# An antibody Fv against a Wolbachia tetratricopeptide repeat protein

The starting design is an antibody Fv that sits across helices and adjoining loops of a tetratricopeptide repeat protein from an unclassified Wolbachia. Every structure and binding outcome here is computed, and none is measured.

Target sequence: MFSRSLTGSKKHYDSDHFEIVKPLANLGTVYGTLGDPQKAKELFERALPIFEKHYGSGHVQVAKLLANLGIAYGALGDHKKQEELLEQALPIFEKHYGPDHPEVAKLLAELDDI

Starting design: VH: QVQLVQSGAEVKKPGSSVKVSCKASGYTFTDHDMHWVRQAPGQGLEWMGWIYPEDDSIQYNEKFKGRVTITADKSTSTAYMELSSLRSEDTAVYYCAREYGGLLYWGQGTTVTVSS VL: DIQMTQSPSSLSASVGDRVTITCKASQNINKELAWYQQKPGKAPKSLISSATTLQSGVPSRFSGSGSGTDFTLTISSLQPEDFATYFCQQDYSAPWTFGQGTKVEIK

In silico complex, binder last:
């Protein structure tokens, strides 16, 4: 069972509190490492709209969060969603890093392994 | 309010270098890409490169690779563009521009004149 | 490099006229196109992102359309403050390239 902020909590510190959400994304990565991809997924999904507002759509930090979310979906057995999210992140990585950068190669390798 | 304040106009001789500064305020400097774009008199706009100050990721326009260096100083929220081996065709207005959501937010421009 | 070609290079128009400016990319750029307005002695101002998305504060007489290689900026009823040079720009792949500009002048 995912423990989440109550609706009122979202309203009290939402939209402009990126500093609160950034630790949630980091915590999502920790839950992924600990073998709890359901919790990782839930934390990444909560963080994503706030990252999009803070960074703007098409930003590399949003793409990193999309890739992490995709990996969480894959760990939960949803490989179609994993592929969709990694493919969404790939052009942003290529634009930001350039096509020959190791981060792009890592993302391509993840896509090949699906 | 986002503001980008650039250093003042410069007159340079061929073969020298110029370094233009761009001080950012009104947003978190490290979180958004900073572009450099120039405009020669009566001409269109030419993208020179960008830097992401969070991790110093950089891309350059290949046309300028080897002559342009873009840097960022997080402690002063200031981006820099240095262009070396100046030629008369480098005479232009040089702009910094902060990107958000696929939109550029421009500084006031810095006129660089290269003449003998 | 992706080449961006604007048409026309300049035009003369009267207040109230409908103005159409086109931008052609040398390859498919999906909708990765922005439009900018620039007045003499000023920095460019963003008008439209992603081919069609009007920036907040930009008058609704401005609109953008197109995808792939062919894009259009339209000013439905030209106002005195709209006499300027307009640029398209692709942000599909580096280097980010601009059209050569279209100067809109008073007739």
């Amino acid at each position: 069972m995912f423990s989440r902020s109550l609706t009122g909590s979202k309203k009290h510190y939402d939209s402009d509190h990126f500093e609160i959400v950034k630790p949630l994304a980091n915590l999502g990565t920790v839950y992924g490492t600990l073998g709890d991809p359901q919790k990782a997924k839930e934390l990444f999904e909560r963080a994503l709209p706030i990252f999009e507002k803070h960074y703007g759509s098409g930003h590399v930090q949003v793409a990193k969060l999309l890739a992490n979310l995709g990996i969480a979906y894959g760990a939960l057995g949803d490989h179609k969603k994993q592929e969709e999210l990694l493919e969404q992140a790939l052009p942003i990585f290529e634009k930001h890093y350039g096509p020959d950068h190791p981060e792009v190669a890592k993302l391509l390798a993840e896509l090949d392994d699906i | 309010q986002v503001q980008l304040v650039q250093s003042g106009a410069e007159v340079k001789k061929p073969g020298s270098s110029v370094k233009v500064s761009c001080k950012a305020s009104g947003y978190t400097f490290t979180d958004h890409d900073m572009h450099w774009v120039r405009q020669a008199p009566g001409q269109g706009l030419e993208w020179m490169g960008w830097i992401y100050p969070e991790d110093d990721s950089i891309q350059y326009n290949e046309k300028f690779k080897g002559r342009v260096t873009i840097t960022a100083d997080k402690s002063t929220s200031t981006a820099y563009m240095e262009l070396s081996s100046l030629r008369s065709e480098d005479t232009a207005v040089y702009y910094c521009a902060r990107e958000y959501g696929g939109l550029l937010y421009w500084g006031q421009g810095t006129t660089v004149t290269v003449s003998s | 490099d992706i080449q961006m070609t604007q048409s026309p290079s300049s035009l003369s128009a009267s207040v109230g006229d409908r103005v159409t400016i086109t931008c052609k990319a040398s390859q498919n750029i999906n909708k990765e196109l922005a439009w900018y307005q620039q007045k003499p002695g000023k920095a460019p101002k963003s008008l439209i992102s992603s081919a069609t998305t009007l920036q907040s504060g930009v008058p609704s007489r401005f609109s953008g359309s197109g995808s792939g290689t062919d894009f259009t900026l339209t000013i439905s009823s030209l106002q005195p403050e709209d006499f300027a040079t307009y640029f398209c720009q692709q942000d599909y792949s580096a280097p980010w390239t601009f059209g050569q500009g279209t100067k809109v002048e008073i007739k």

Numbering runs sequentially along each chain. Antibody residues are marked heavy or light; all others belong to the target.

Heavy CDR-H1 and CDR-H3 meet the stretch from Lys53 to His59. CDR-H2 bridges from His59, Val60 and Gln61 to His96, while the light chain gathers around Lys95. Each variant is compared with the working design, the best so far.

## Heavy tryptophan 50 to phenylalanine, heavy tyrosine 52 to proline, light glutamate 32 to glycine

Heavy Trp50 rests on His96. Heavy Tyr52 packs against His59, Val60 and His96 and hydrogen-bonds to Gln61, while light Glu32 forms a salt bridge with Lys95.

The combination is predicted to be harmful. Heavy Phe50 and Pro52 touch only His96, and light Gly32 makes no lasting contact. New contacts, including a heavy Glu99 salt bridge to Lys95, apparently fail to compensate.

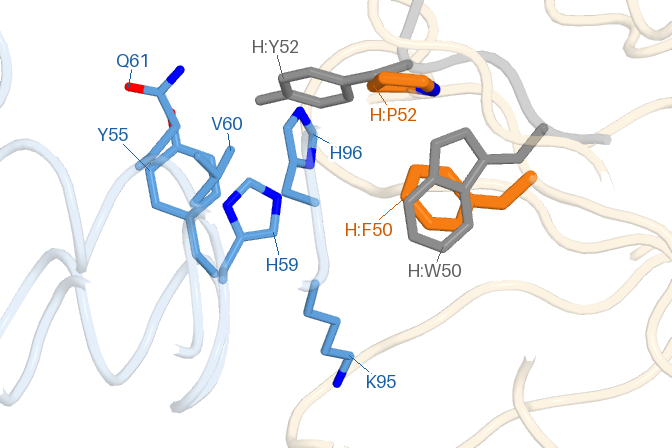
Heavy tyrosine 52 to proline and tryptophan 50 to phenylalanine near His59 and His96, with old side chains gray, new ones orange and target residues blue. The close-ups each come from a single predicted structure, whose polar contacts are dashed; some don't hold up in repeat predictions, and the text doesn't count them.

## Heavy aspartate 31 to glycine, heavy glutamate 54 to tyrosine

Heavy Asp31 hydrogen-bonds to His54, lies against His54 and Tyr55, and makes a backbone hydrogen bond with His59. Heavy Glu54 only grazes Gln61.

This pair is predicted to be very harmful, leaving no reliable binding pose. Glycine cannot supply the side-chain bond to His54, a plausible cause.

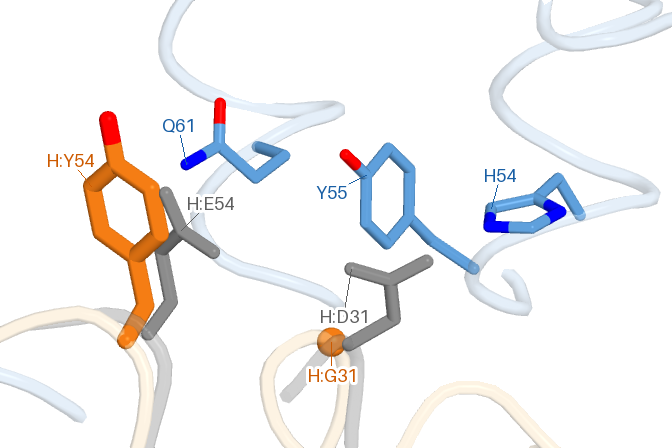
Heavy aspartate 31 to glycine and glutamate 54 to tyrosine near His54 and Gln61, overlaid on the earlier pose.

## Heavy tyrosine 52 to histidine, heavy tyrosine 100 to isoleucine, light aspartate 91 to alanine

Heavy Tyr52 spans His59 to His96. Heavy Tyr100 hydrogen-bonds to the Lys53 backbone and covers Tyr55 and Gly56; light Asp91 has a backbone hydrogen bond with Lys95.

Together these are predicted to be severely harmful, and the docking becomes uncertain. Histidine reaches less far and isoleucine lacks a polar group, so both tyrosine anchors may suffer.

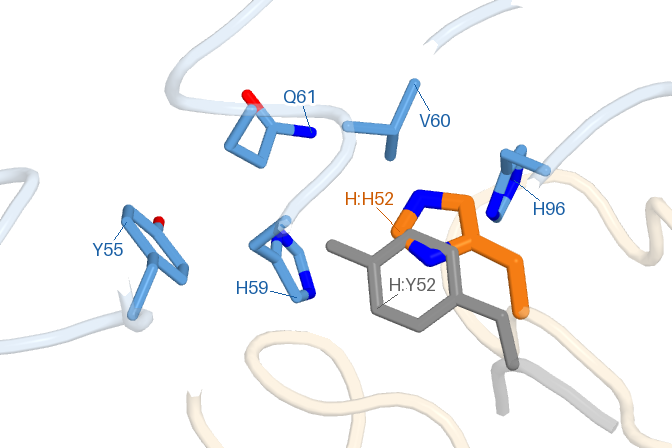
Heavy tyrosine 52 to histidine beside His59, Gln61 and His96.

## Heavy aspartate 31 to glycine, heavy serine 57 to isoleucine

Heavy Asp31 holds His54, and heavy Ser57 sits against His96.

Again the change is predicted to be very harmful, with no dependable pose. Heavy Gly31 recurring with a different partner points toward the lost aspartate, though it does not clear isoleucine.

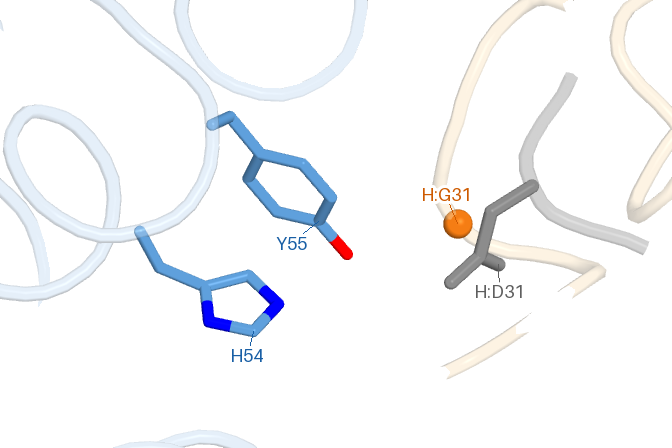
Heavy aspartate 31 to glycine beside His54 and Tyr55.

## Heavy aspartate 31 to leucine, heavy serine 57 to arginine, heavy tyrosine 100 to glycine

Heavy Asp31 and Tyr100 both touch Tyr55, while heavy Ser57 meets His96.

The trio is predicted to be strongly harmful, and no convincing complex forms. Neither leucine nor glycine offers a side-chain hydrogen bond, which probably loosens the hold around His54.

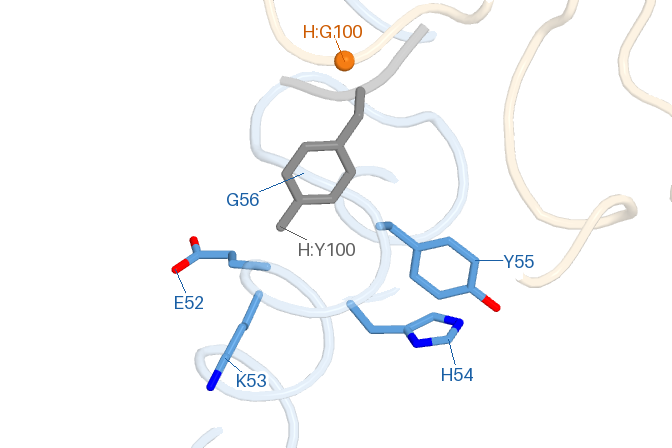
Heavy tyrosine 100 to glycine near Lys53 and Tyr55, overlaid on the earlier pose.

## Heavy tyrosine 52 to serine, heavy glycine 101 to leucine

Heavy Tyr52 bonds to Gln61 across His59 and Val60. Heavy Gly101 brushes Tyr55, Gly56 and Ser57.

These substitutions are predicted to be very harmful, leaving the pose unresolved. Serine keeps a hydroxyl without the ring's reach, and leucine may crowd the loop.

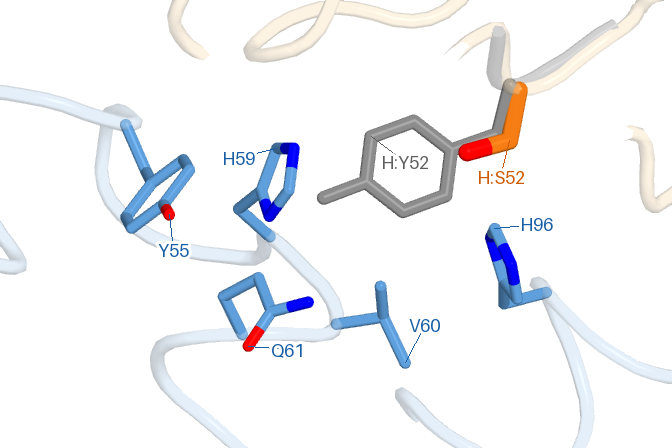
Heavy tyrosine 52 to serine near Val60 and Gln61, overlaid on the earlier pose.

## Heavy tyrosine 52 to phenylalanine, heavy tyrosine 100 to valine

These heavy tyrosines hydrogen-bond to Gln61 and the Lys53 backbone, respectively.

Replacing both is predicted to be severely harmful, with no trustworthy placement. Both hydroxyls disappear, suggesting that hydrophobic packing alone is insufficient.

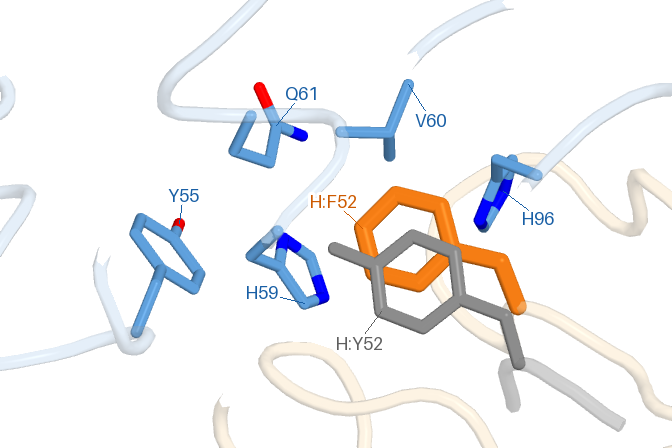
Heavy tyrosine 52 to phenylalanine beside Val60, Gln61 and His96.

## Heavy serine 57 to asparagine, light aspartate 91 to asparagine

Heavy Ser57 touches His96, and light Asp91 shares a backbone hydrogen bond with Lys95.

The pair is predicted to be helpful and enters the working design. Heavy Asn57 keeps the packing and adds hydrogen bonds to the His96 ring and backbone; light Asn91 retains its bond. The longer amide at heavy 57 may explain the gain, though neither substitution is tested alone.

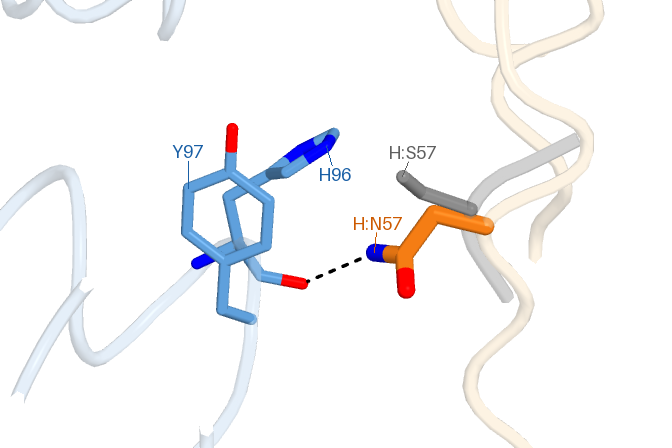
Heavy serine 57 to asparagine beside His96 and Tyr97.

## Heavy tyrosine 100 to glutamate, light asparagine 91 to aspartate

Heavy Tyr100 bonds to the Lys53 backbone, and light Asn91 to Lys95.

This variant is predicted to be very harmful and has no credible pose. The starting design accommodates light Asp91, so suspicion falls on glutamate, which has no ring and cannot donate a hydrogen bond to a backbone carbonyl.

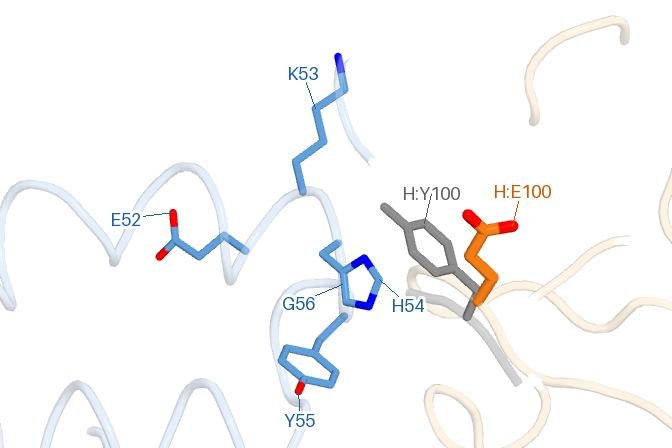
Heavy tyrosine 100 to glutamate near Lys53 and Tyr55, overlaid on the earlier pose.

## Heavy asparagine 57 to aspartate, heavy glutamine 59 to methionine

Heavy Asn57 hydrogen-bonds to His96. Heavy Gln59, initially bonded to the Lys95 and His96 backbone, now just skims Lys95.

The exchange is predicted to be strongly harmful, and the pose becomes unreliable. Aspartate trades a hydrogen-bond donor for a charge, which may suit this spot poorly; methionine could also contribute.

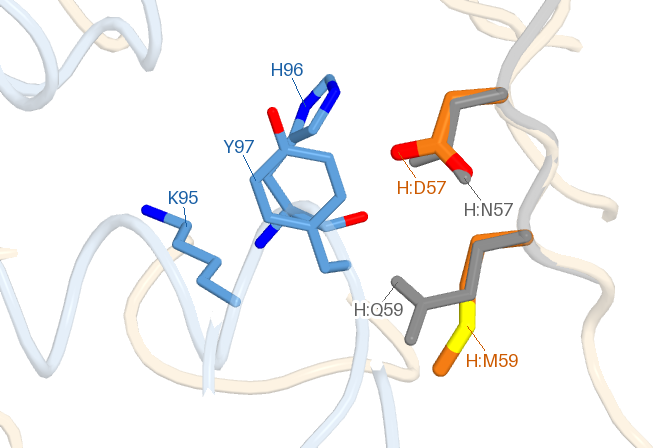
Heavy asparagine 57 to aspartate and glutamine 59 to methionine near Lys95 and His96, overlaid on the earlier pose.

## Heavy histidine 32 to glutamine, heavy tyrosine 52 to threonine

Heavy His32 leans on Tyr55, while heavy Tyr52 bridges His59 and His96.

Changing both is predicted to be very harmful, with no settled docking. Removing two rings likely strips too much packing from this histidine- and tyrosine-rich surface.

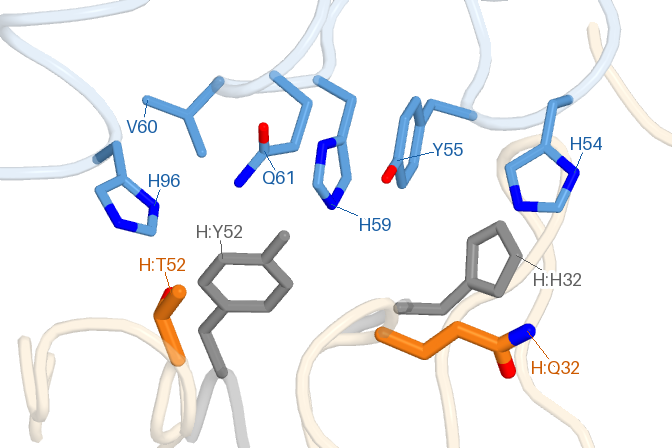
Heavy tyrosine 52 to threonine and histidine 32 to glutamine near Tyr55, His59 and His96.

## Heavy histidine 32 to phenylalanine, heavy asparagine 57 to glutamine, heavy tyrosine 100 to histidine

Heavy His32 contacts Tyr55, heavy Asn57 bonds to His96, and heavy Tyr100 bonds to Lys53 while covering Tyr55 and Gly56.

This set is predicted to be helpful, and all three are carried forward. Heavy Phe32 packs against both His54 and Tyr55. Heavy Gln57 gives up the hydrogen bonds but lies along His96 and Tyr97, and heavy His100 bonds to the His54 backbone. Broader packing with a preserved backbone anchor may account for the shared gain.

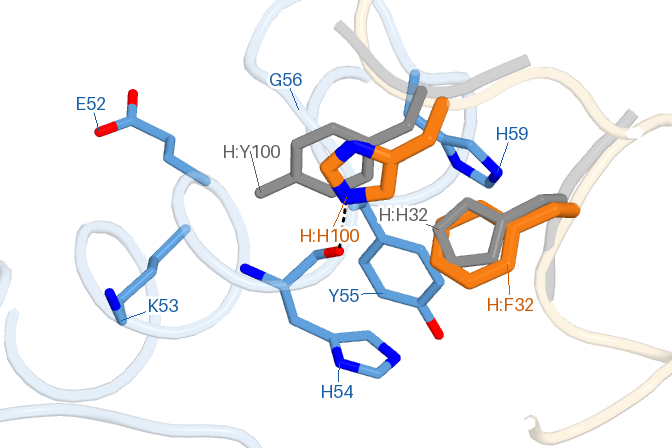
Heavy tyrosine 100 to histidine and histidine 32 to phenylalanine beside His54 and Tyr55.

## Heavy aspartate 31 to asparagine, heavy glycine 101 to tyrosine, light tyrosine 92 to proline

Heavy Asp31 still bonds to His54 and His59. Heavy Gly101 grazes Tyr55, and light Tyr92 grazes Lys95.

The result is predicted to be severely harmful, with no reliable complex. The lost charge may matter, but added bulk or proline could equally distort the loops.

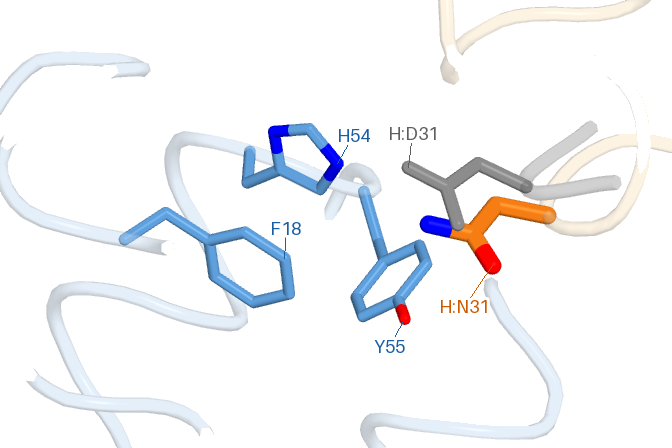
Heavy aspartate 31 to asparagine near His54 and Tyr55, overlaid on the earlier pose.

## Heavy phenylalanine 32 to valine, heavy glutamate 54 to threonine, light tyrosine 92 to aspartate

Heavy Phe32 covers His54 and Tyr55. Heavy Glu54 and light Tyr92 make only glancing contact with Gln61 and Lys95, respectively.

These are predicted to be very harmful, leaving placement in doubt. Valine is probably too short to replace the ring.

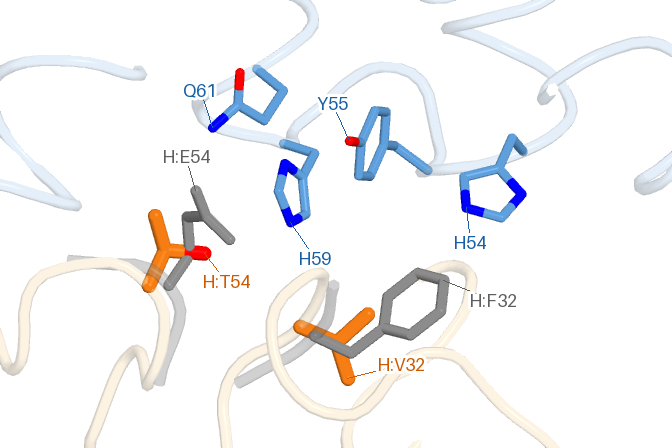
Heavy phenylalanine 32 to valine and glutamate 54 to threonine near Tyr55 and Gln61, overlaid on the earlier pose.

## Heavy aspartate 33 to glutamate, light tryptophan 96 to tyrosine

Heavy Asp33 scarcely reaches His96, and light Trp96 packs against Lys95.

Both join the working design, as the pair is predicted to be helpful. Their contacts stay the same, while heavy Phe32 gains His59. A subtle reseating is possible, but the contacts do not clearly explain the gain.

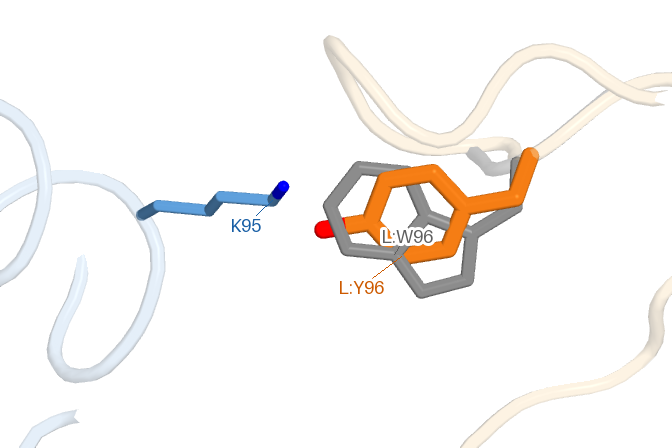
Light tryptophan 96 to tyrosine beside Lys95.

## Heavy tyrosine 52 to glutamine, heavy glutamine 59 to tryptophan

Heavy Tyr52 touches His59, Val60, Gln61 and His96; heavy Gln59 brushes Lys95.

This variant is predicted to be harmful. Heavy Trp59 bonds to the His96 backbone and meets Gly98, and heavy His100 picks up Tyr55. Heavy Gln52, however, keeps only His96, a loss that seems to outweigh those additions.

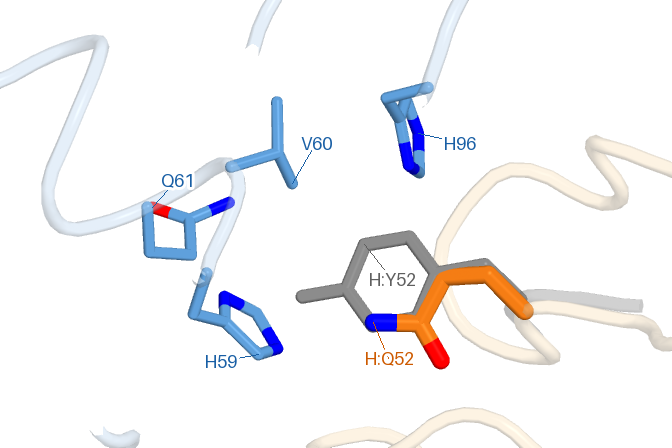
Heavy tyrosine 52 to glutamine near His59, Gln61 and His96.

## The final design and what this target wants

The best design carries heavy Phe32, Glu33, Gln57 and His100 with light Asn91 and Tyr96. It is predicted to be far better than the start, with a confidently modelled interface.

Final design: VH: QVQLVQSGAEVKKPGSSVKVSCKASGYTFTDFEMHWVRQAPGQGLEWMGWIYPEDDQIQYNEKFKGRVTITADKSTSTAYMELSSLRSEDTAVYYCAREHGGLLYWGQGTTVTVSS VL: DIQMTQSPSSLSASVGDRVTITCKASQNINKELAWYQQKPGKAPKSLISSATTLQSGVPSRFSGSGSGTDFTLTISSLQPEDFATYFCQQNYSAPYTFGQGTKVEIK

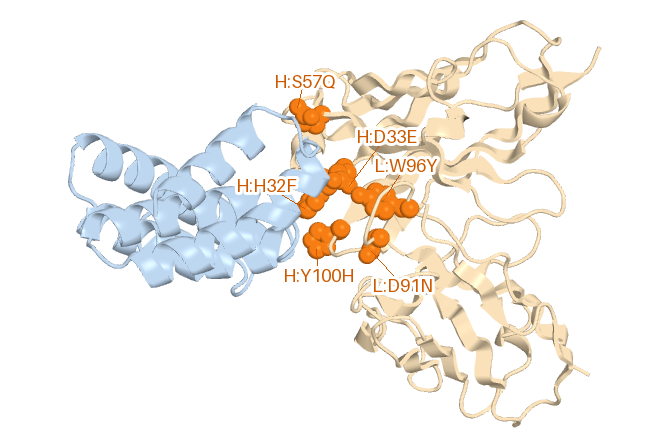
The final complex, with the target pale blue, the binder pale orange and side chains changed from the start as orange spheres.

Around His54 and Tyr55, the predictions favor aspartate at heavy 31, an aromatic ring at heavy 32, and a hydrogen-bonding ring, histidine or tyrosine, at heavy 100. Heavy Tyr52 appears central, combining packing on His59, Val60 and His96 with a bond to Gln61; every variant replacing it fares worse.

At His96, they favor a neutral amide at heavy 57, alongside heavy Trp50 and a hydrogen bond from heavy Asp55. Lys95 is best served by an acid at light 32, an aromatic ring at light 96 and the backbone bond at light 91.

The predictions discourage removing the heavy Asp31 carboxylate, putting small or aliphatic residues in place of the heavy-chain rings, and adding charge at heavy 57 or 100 or bulk at heavy 101. Because substitutions always come in groups, each single-position preference remains an inference.